The target is a CbrC family protein from Enterobacterales.

Target sequence: MSRFNYMSDNYLTTIFTEDSFTCDCCRKVSDLKYIGPQYSSVTNDAMLCTQCIQTGEAVESGLVSFFNEIDHECVDGNVSSEICYRTPGFFTWQDQEWATHCNDACEFHGDASAQDIIDADEKTIHTWMERYDQSRKDWESFMTGYAPGGDQGVYKFICKHCNAIVINWDFS

Starting nanobody, numbered sequentially along the chain: QLQLVESGGGLVQAGGSMRLSCAASGSTLSFILGWHRQAPGKQRELVAAIISERTKYDDSVKGRFTISRDNTKNTVYLQMNSLKVEDTAVYYCARGILGSWDFDYWGQGTQVTVSS

Backbone model:
Amino acid sequence: MSRFNYMSDNYLTTIFTEDSFTCDCCRKVSDLKYIGPQYSSVTNDAMLCTQCIQTGEAVESGLVSFFNEIDHECVDGNVSSEICYRTPGFFTWQDQEWATHCNDACEFHGDASAQDIIDADEKTIHTWMERYDQSRKDWESFMTGYAPGGDQGVYKFICKHCNAIVINWDFS
Amino acid sequence: QLQLVESGGGLVQAGGSMRLSCAASGSTLSFILGWHRQAPGKQRELVAAIISERTKYDDSVKGRFTISRDNTKNTVYLQMNSLKVEDTAVYYCARGILGSWDFDYWGQGTQVTVSS
Repeated sequence: MSRFNYMSDNYLTTIFTEDSFTCDCCRKVSDLKYIGPQYSSVTNDAMLCTQCIQTGEAVESGLVSFFNEIDHECVDGNVSSEICYRTPGFFTWQDQEWATHCNDACEFHGDASAQDIIDADEKTIHTWMERYDQSRKDWESFMTGYAPGGDQGVYKFICKHCNAIVINWDFS
Repeated sequence: QLQLVESGGGLVQAGGSMRLSCAASGSTLSFILGWHRQAPGKQRELVAAIISERTKYDDSVKGRFTISRDNTKNTVYLQMNSLKVEDTAVYYCARGILGSWDFDYWGQGTQVTVSS
């Protein structure tokens, strides 16, 4: 079974469901249906198999977009292409900005837990402060009392090279 | 084409409760679902939204209204408690595009009237 290089296996269980269907992209029967975020100008709800997403055919054919954005200056072009064209989306309130670290895209792990915020180390907090031009006082103000499911989105990424936790963030 | 049909509106006394339903003709799992309202002489405003497991509420309804959905019925609900006269409006169900707040499909609306 092919995996997505930049998404955790645990998160993937939340955006695919066991269902028998005909893929709108390859027209083959599949047993694992994509239920994550998508946009299409040609259909209201494209039925997609994992392979058509992994190969990029779902995006390159013009059937869907997943809205992933990544800073092209922070990663190689092949990484940027994989994130934008061959990687599923994740649910956010605003933009789907992909975290980068160590000249690579980070692996997405879903919404941060309240414990992830409590356990955040100085490196994680400092990276967030620099990325969003915020102070340590702003972290304390915004992140104290955070829990997933509300109008504050906090998104957990892990660097594939040094295991640093990188926090992205938005509001509704 | 996706269709959204609201139901459950009507007349209710202040302090009462009401539940609105929005039936969708197709899957809503991949989208932002929202309830908007428009009172006479006012602009349409977002009341509540749900995406995946996340919810958002306008400050005027926090603690009183709850948005939810039943994916097996393709239905989105708005539970409205402790209703006030100022909640009187036409309530619309809408679907938004992911990563933006642009709502591209709208129901016809259901009237909610709260009497003192």

All structures here are predicted, and every effect on binding is computed from them rather than measured.

## Mutant 1: I51V, R54H

These two CDR2 edits are expected to hurt binding severely. In the parent, I51 rests on target F91 and W93. Binder R54 forms a salt bridge with target D111, hydrogen-bonds to the F91 backbone and lies against W93, G149 and Y155. The mutant cannot be placed reliably, perhaps because histidine lacks arginine's reach and dependable charge, though either edit could contribute. The starting design remains the parent.

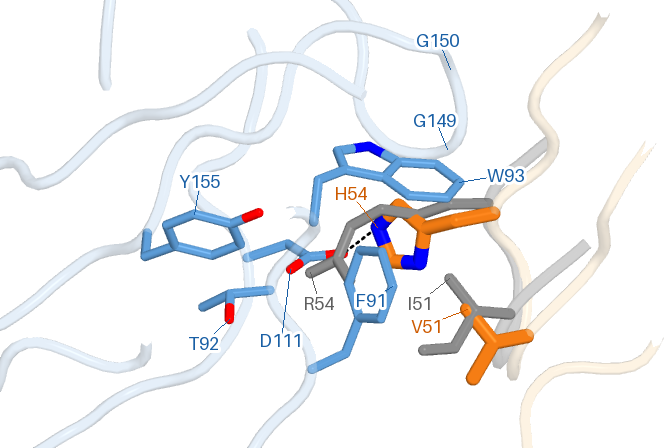
R54H and I51V near target F91, W93 and D111, with old side chains gray, new ones orange and target residues blue. These views use one predicted model apiece and draw its polar contacts as dashes; only those that persist from model to model count as bonds in the text.

## Mutant 2: R54N, K56V

The pair R54N and K56V is expected to hurt badly, and no trustworthy complex emerges. Binder K56 normally lies against target W93 and S172 and hydrogen-bonds to the latter. A valine side chain cannot make that bond, and asparagine cannot form the salt bridge to target D111, so both losses may matter.

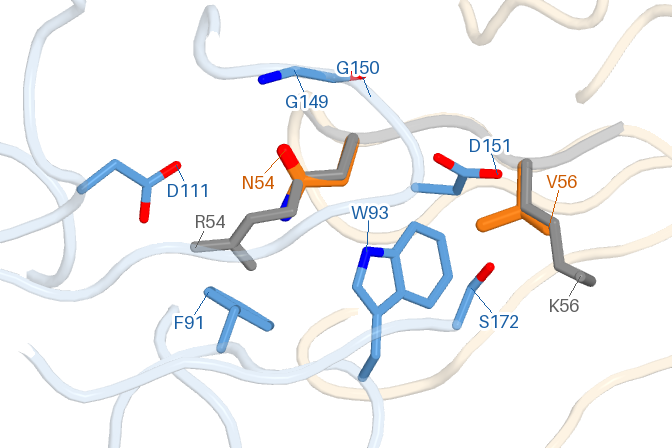
R54N and K56V laid onto the parent's pose, near target W93, D111 and S172.

## Mutant 3: L29F, R54Y

Combining L29F in CDR1 with R54Y is expected to hurt greatly. The parent's L29 touches target I35, but the mutant's placement is too uncertain to show new contacts. Tyrosine might seem suited to target W93 and Y155, yet it offers D111 no positive charge, a possible reason for the loss.

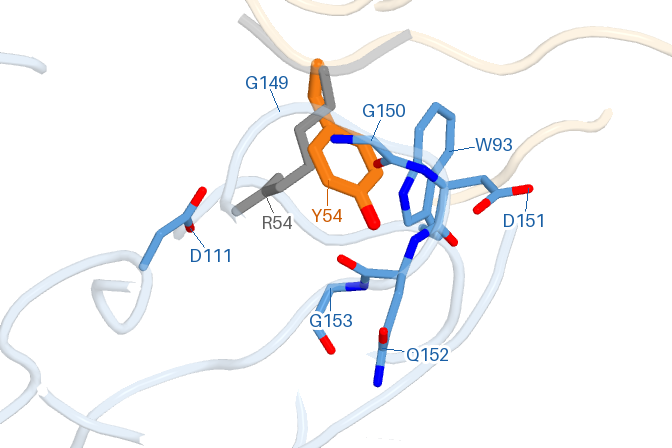
R54Y overlaid on the parent's pose, beside target W93, D111 and G149.

## Mutant 4: S27F, Y105L

Little change in binding is expected from S27F with Y105L. Binder F27 only grazes target D45, as serine did, and L105 gives up tyrosine's contact with target N44. Elsewhere, binder L2 picks up N44 and binder T28 bonds to D45, while contacts with target I35, G36 and D151 disappear. Gains and losses may cancel, and the parent stays.

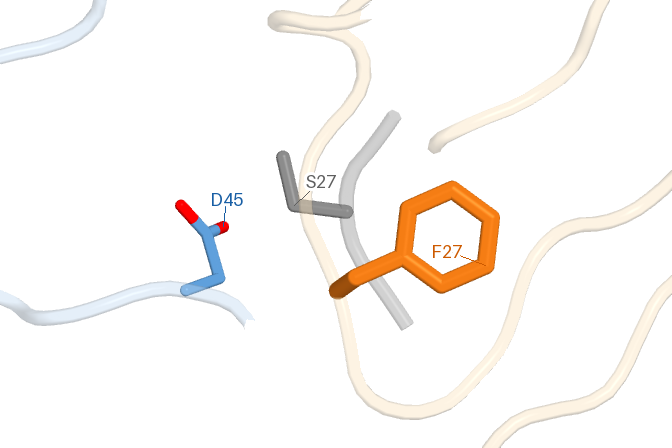
S27F beside target D45.

## Mutant 5: T55S, W101M

T55S and W101M are expected to leave binding about the same, and neither is kept. Binder S55 retains the backbone hydrogen bond with target G149 but loses the one with D151. In CDR3, W101 lies against target W93 and S172 and bonds to the W93 backbone, whereas methionine merely brushes W93. Those tryptophan contacts appear dispensable in this setting.

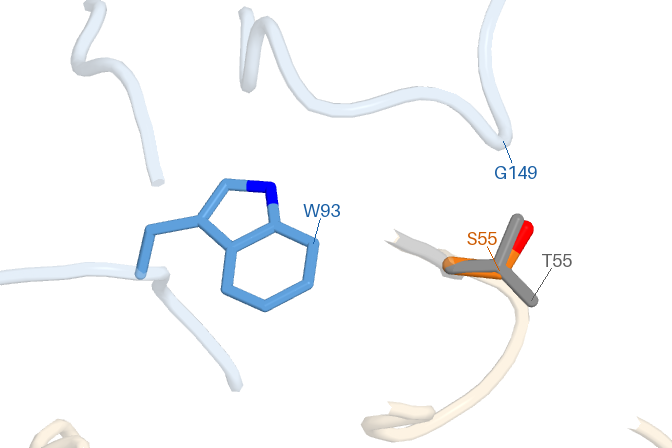
T55S near target W93 and G149.

## Mutant 6: I97P, L98V

In CDR3, I97P with L98V is expected to help greatly. Binder P97 keeps isoleucine's contact with target Y39 and drops F67, while V98 sits on target P37 and F91 just as leucine did. The contacts do not explain the gain. Proline may stiffen the loop in a useful shape, but the edits are not tested separately. Both enter the new parent.

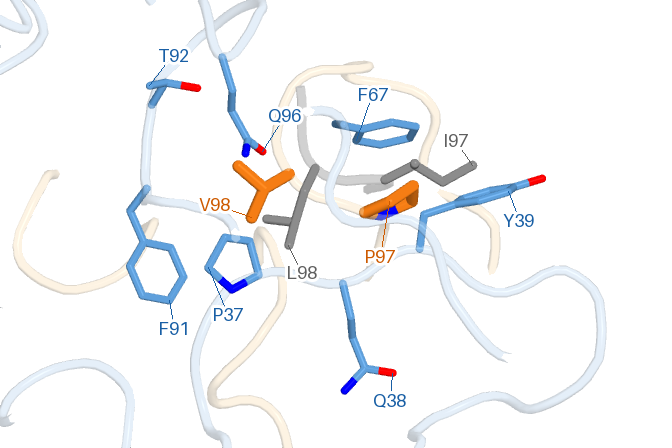
I97P and L98V among target P37, Y39, F67 and F91.

## Mutant 7: L29V, F31Y

The CDR1 edits L29V and F31Y are expected to help. Binder V29 still touches target I35. Binder Y31 preserves the ring's packing against target Q38 and D45 and adds hydrogen bonds to D45 and the N44 backbone, suggesting that a hydroxyl suits this polar loop. Binder V98 also gains target T92, while binder S30 loses its bond to the I35 backbone. Both edits carry forward and share the credit.

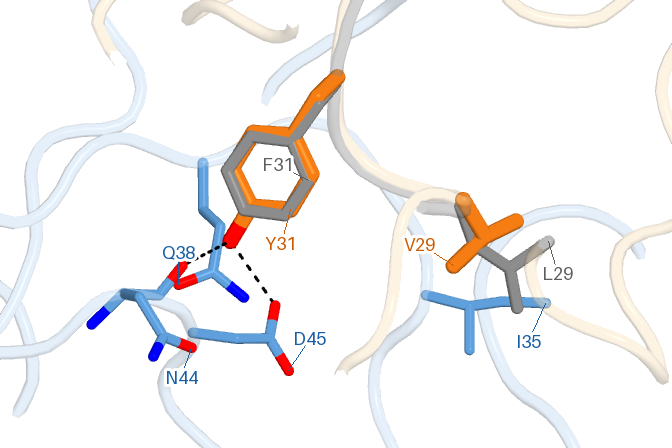
F31Y and L29V with target I35, Q38, N44 and D45.

## Mutant 8: S27D, R54N

Together, S27D and R54N are expected to hurt severely, and the mutant finds no dependable binding position. The parent's S27 lies against target D45, where aspartate could be repelled. Asparagine at binder position 54 again removes the charge partner of target D111.

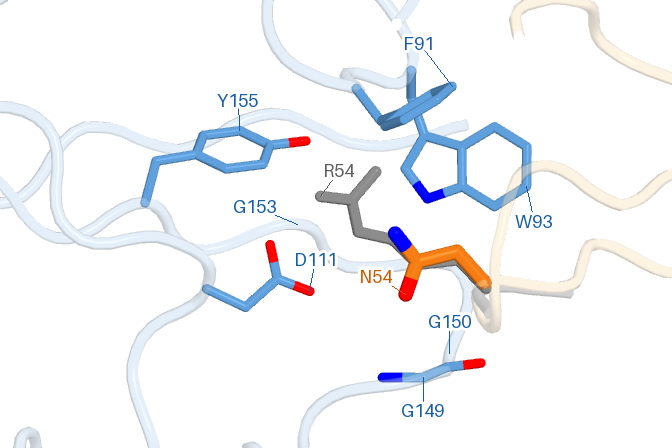
R54N placed on the parent's pose, near target F91, W93, D111 and Y155.

## Mutant 9: I51A, S52G

Trimming CDR2 with I51A and S52G is expected to make little difference. The parent's I51 covers target F91 and W93, and its S52 touches F91. The smaller residues hardly reach these rings, and binder T55 loses its backbone bond with target D151. Close packing at 51 and 52 thus seems optional. The parent is unchanged.

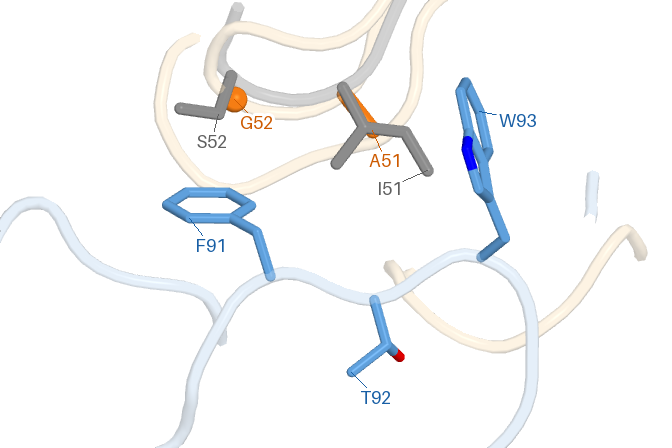
I51A and S52G facing target F91, T92 and W93.

## Mutant 10: V29Q, S52W

V29Q plus S52W is expected to hurt badly. Binder Q29 still meets target I35, W52 touches target T14 as well as F91, and binder S30 regains its bond to the I35 backbone. These contacts give no clear reason for the loss. A polar amide against isoleucine could be costly, as could fitting tryptophan into a serine's space.

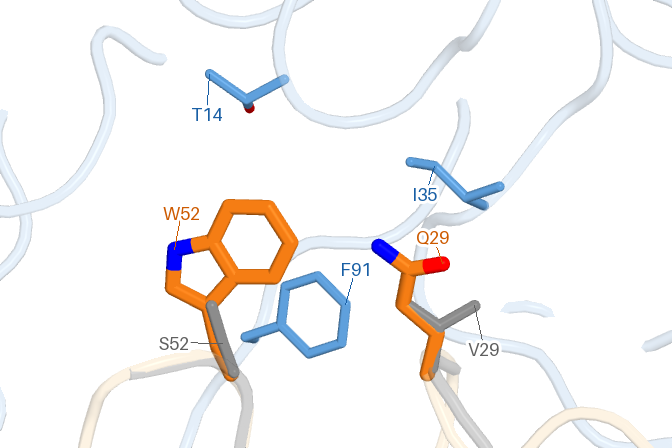
S52W and V29Q with target T14, I35 and F91.

## Mutant 11: S52G, G99S

Pairing S52G with G99S is expected to hurt. Binder G52 loses most of its contact with target F91. In CDR3, G99 only skims target T92, W93 and Q94; serine bonds to T92 and leans on Q94, but binder V98 loses T92. Since S52G is tolerated in mutant 9, G99S is the likelier cause, possibly because the loop needs glycine's backbone freedom.

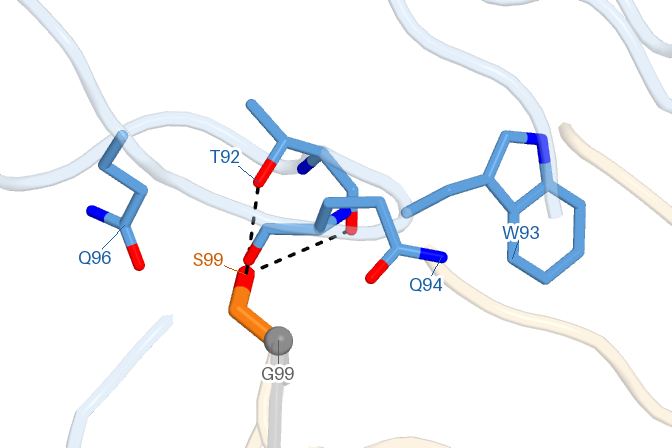
G99S beside target T92, W93, Q94 and Q96.

## Mutant 12: S27R, Y31V

The mutant carrying S27R and Y31V is expected to hurt binding greatly. Binder R27 keeps contact with target D45 and adds hydrogen bonds to D45 and the A46 backbone, but brings its positive charge near target K33. Binder V31 loses tyrosine's hold on target Q38, N44 and D45, and V98 leaves target T92. Both repulsion and the missing ring could contribute.

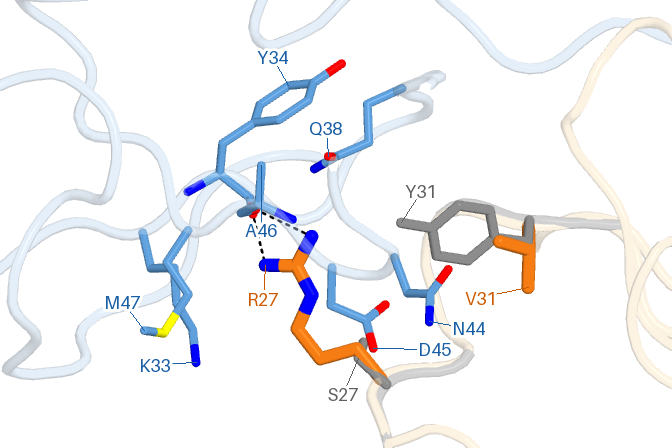
S27R and Y31V near target K33, Q38, N44, D45 and A46.

## Mutant 13: Y31S, E53Q

Y31S with E53Q is expected to hurt sharply. Binder position 53 just grazes target G149 with either residue, whereas S31 makes no lasting contact, its hydroxyl presumably falling short of tyrosine's reach. Binder S30 trades its bond to target G36 for one to D45, and binder R95 and V98 lose target N44 and T92, respectively. This points toward Y31S without isolating it.

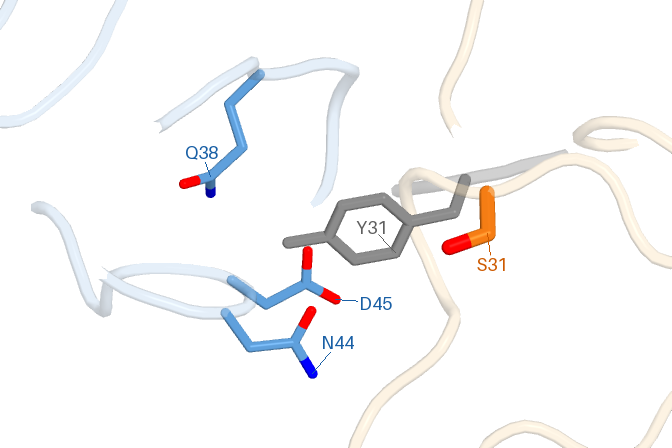
Y31S opposite target Q38, N44 and D45.

## Mutant 14: I51V, S100T

Making I51V and S100T together is expected to help. Binder V51 maintains packing on target F91 and W93. In CDR3, T100 reaches target F67 where serine had no stable partner, plausibly through its extra methyl group, and binder S30 recovers its bond to the target I35 backbone. Both edits join the parent. Their separate shares are unknown, but valine's acceptance here implicates R54H in mutant 1.

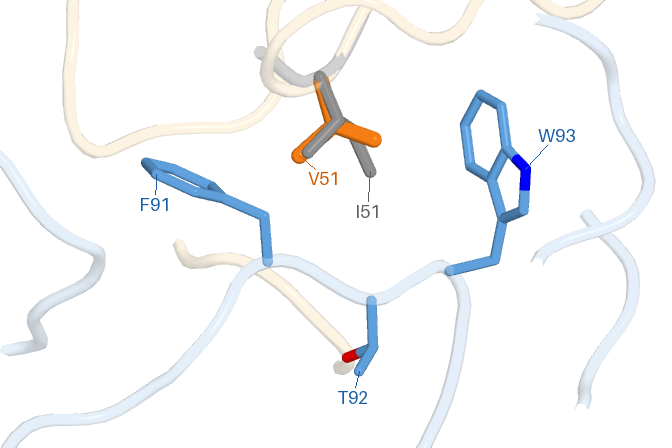
I51V against target F91, T92 and W93.

## Mutant 15: T55W, G99N

Introducing T55W and G99N is expected to hurt. Binder W55 keeps the backbone bond with target G149 and packs there, but loses D151. Binder N99 touches target Q94 and bonds to Q96, while V98 slips off target T92. As in mutant 11, a side chain at 99 may disturb the loop, though T55W could also contribute.

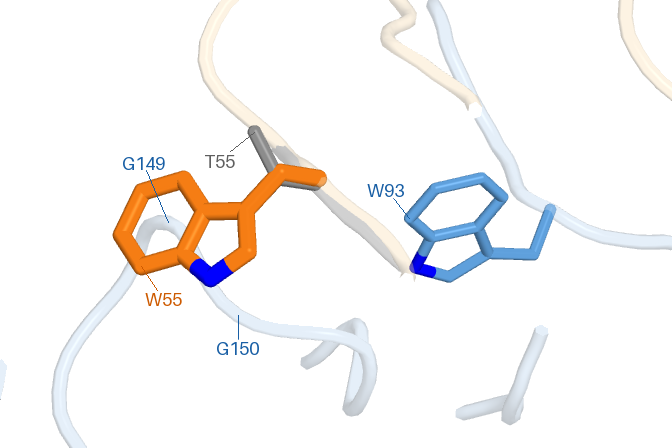
T55W near target W93, G149 and G150.

## Mutant 16: Y31R, R54S

These edits in CDR1 and CDR2 are expected to hurt severely. No convincing complex is predicted, so only the old contacts offer clues. The binder gives up both the tyrosine that meets target N44 and D45 and the arginine that pairs with target D111. Any attraction between binder R31 and target D45 appears insufficient to compensate.

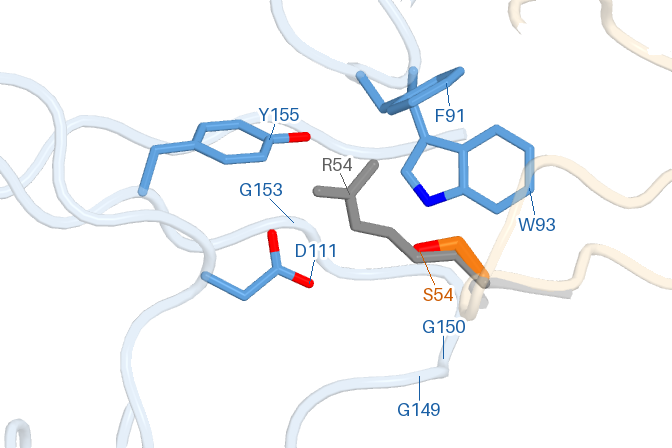
R54S superimposed on the parent's pose, near target F91, W93, D111 and Y155.

## Mutant 17: S27R, R54Q

S27R alongside R54Q is expected to hurt badly, again leaving the binder's placement unresolved. Glutamine can donate hydrogen bonds, but it is shorter than arginine and cannot form a salt bridge with target D111. Binder R27, replacing the serine against target D45, might also face target K33 as in mutant 12.

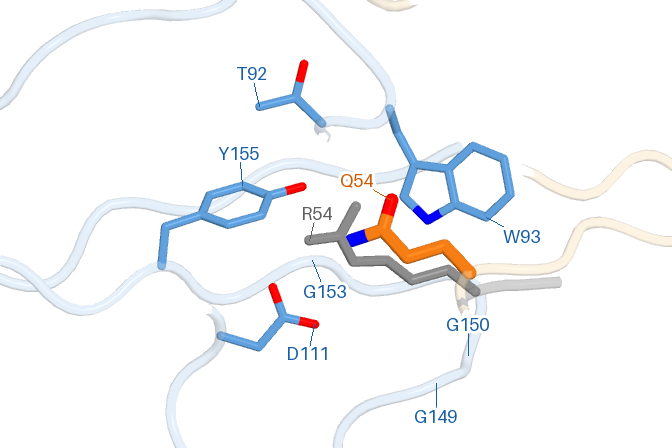
R54Q laid onto the parent's pose, near target W93, D111 and Y155.

## Mutant 18: S30G, P97A

No appreciable change is expected from S30G and P97A. The parent's S30 bonds to the backbone of target I35 and G36 and rests on P37, while glycine only brushes that stretch. Binder A97 retains contact with target Y39. Proline therefore seems unnecessary, which weakens the loop-stiffening explanation for mutant 6. Neither edit is adopted.

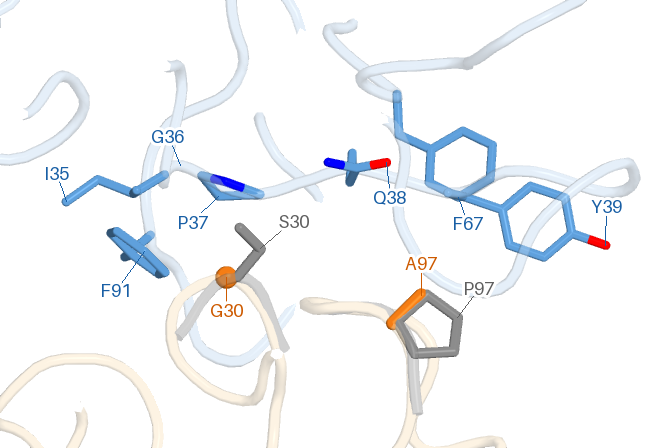
S30G and P97A with target I35, G36, P37 and Y39.

## Final design

Mutant 14 is the best overall, with far better predicted binding than the start. It carries L29V, F31Y, I51V, I97P, L98V and S100T.

Final sequence: QLQLVESGGGLVQAGGSMRLSCAASGSTVSYILGWHRQAPGKQRELVAAIVSERTKYDDSVKGRFTISRDNTKNTVYLQMNSLKVEDTAVYYCARGPVGTWDFDYWGQGTQVTVSS

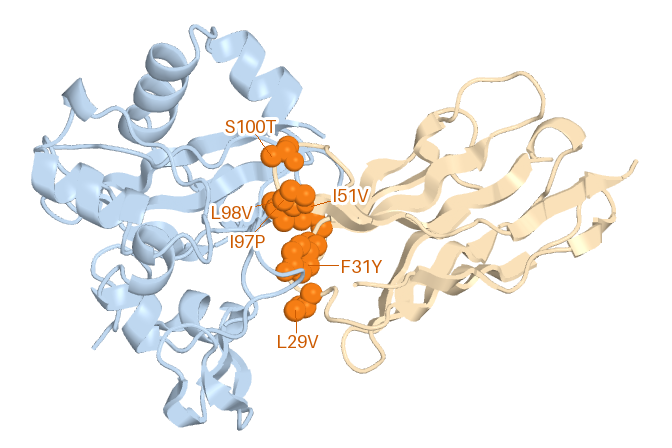
The final complex, with the target pale blue, the binder pale orange and side chains that differ from the start as orange spheres.

## What the target wants

The predictions most consistently favor arginine at binder position 54, where a long, positive side chain pairs with target D111, bonds to the F91 backbone and lies against W93 and Y155. Every mutant replacing it loses a reliable pose, although each carries a second edit. They also favor tyrosine at 31, supplying a ring and a hydroxyl to target Q38, N44 and D45.

Around these anchors, compact side chains fare best: binder V29 on target I35, V51 on target F91 and W93, P97 on target Y39, V98 on target P37, F91 and T92, and T100 on target F67. The largest predicted gain comes from editing 97 and 98 together, and alanine also serves at 97. Binder positions 30, 51, 52, 55 and 101 tolerate smaller residues in the pairs tried.

The predictions argue against replacing binder R54 or shrinking Y31 and, less certainly, against a side chain at 99, bulk at 52 or 55, a polar residue at 29, or positive charge near target K33. Added contacts alone do not ensure better predicted binding.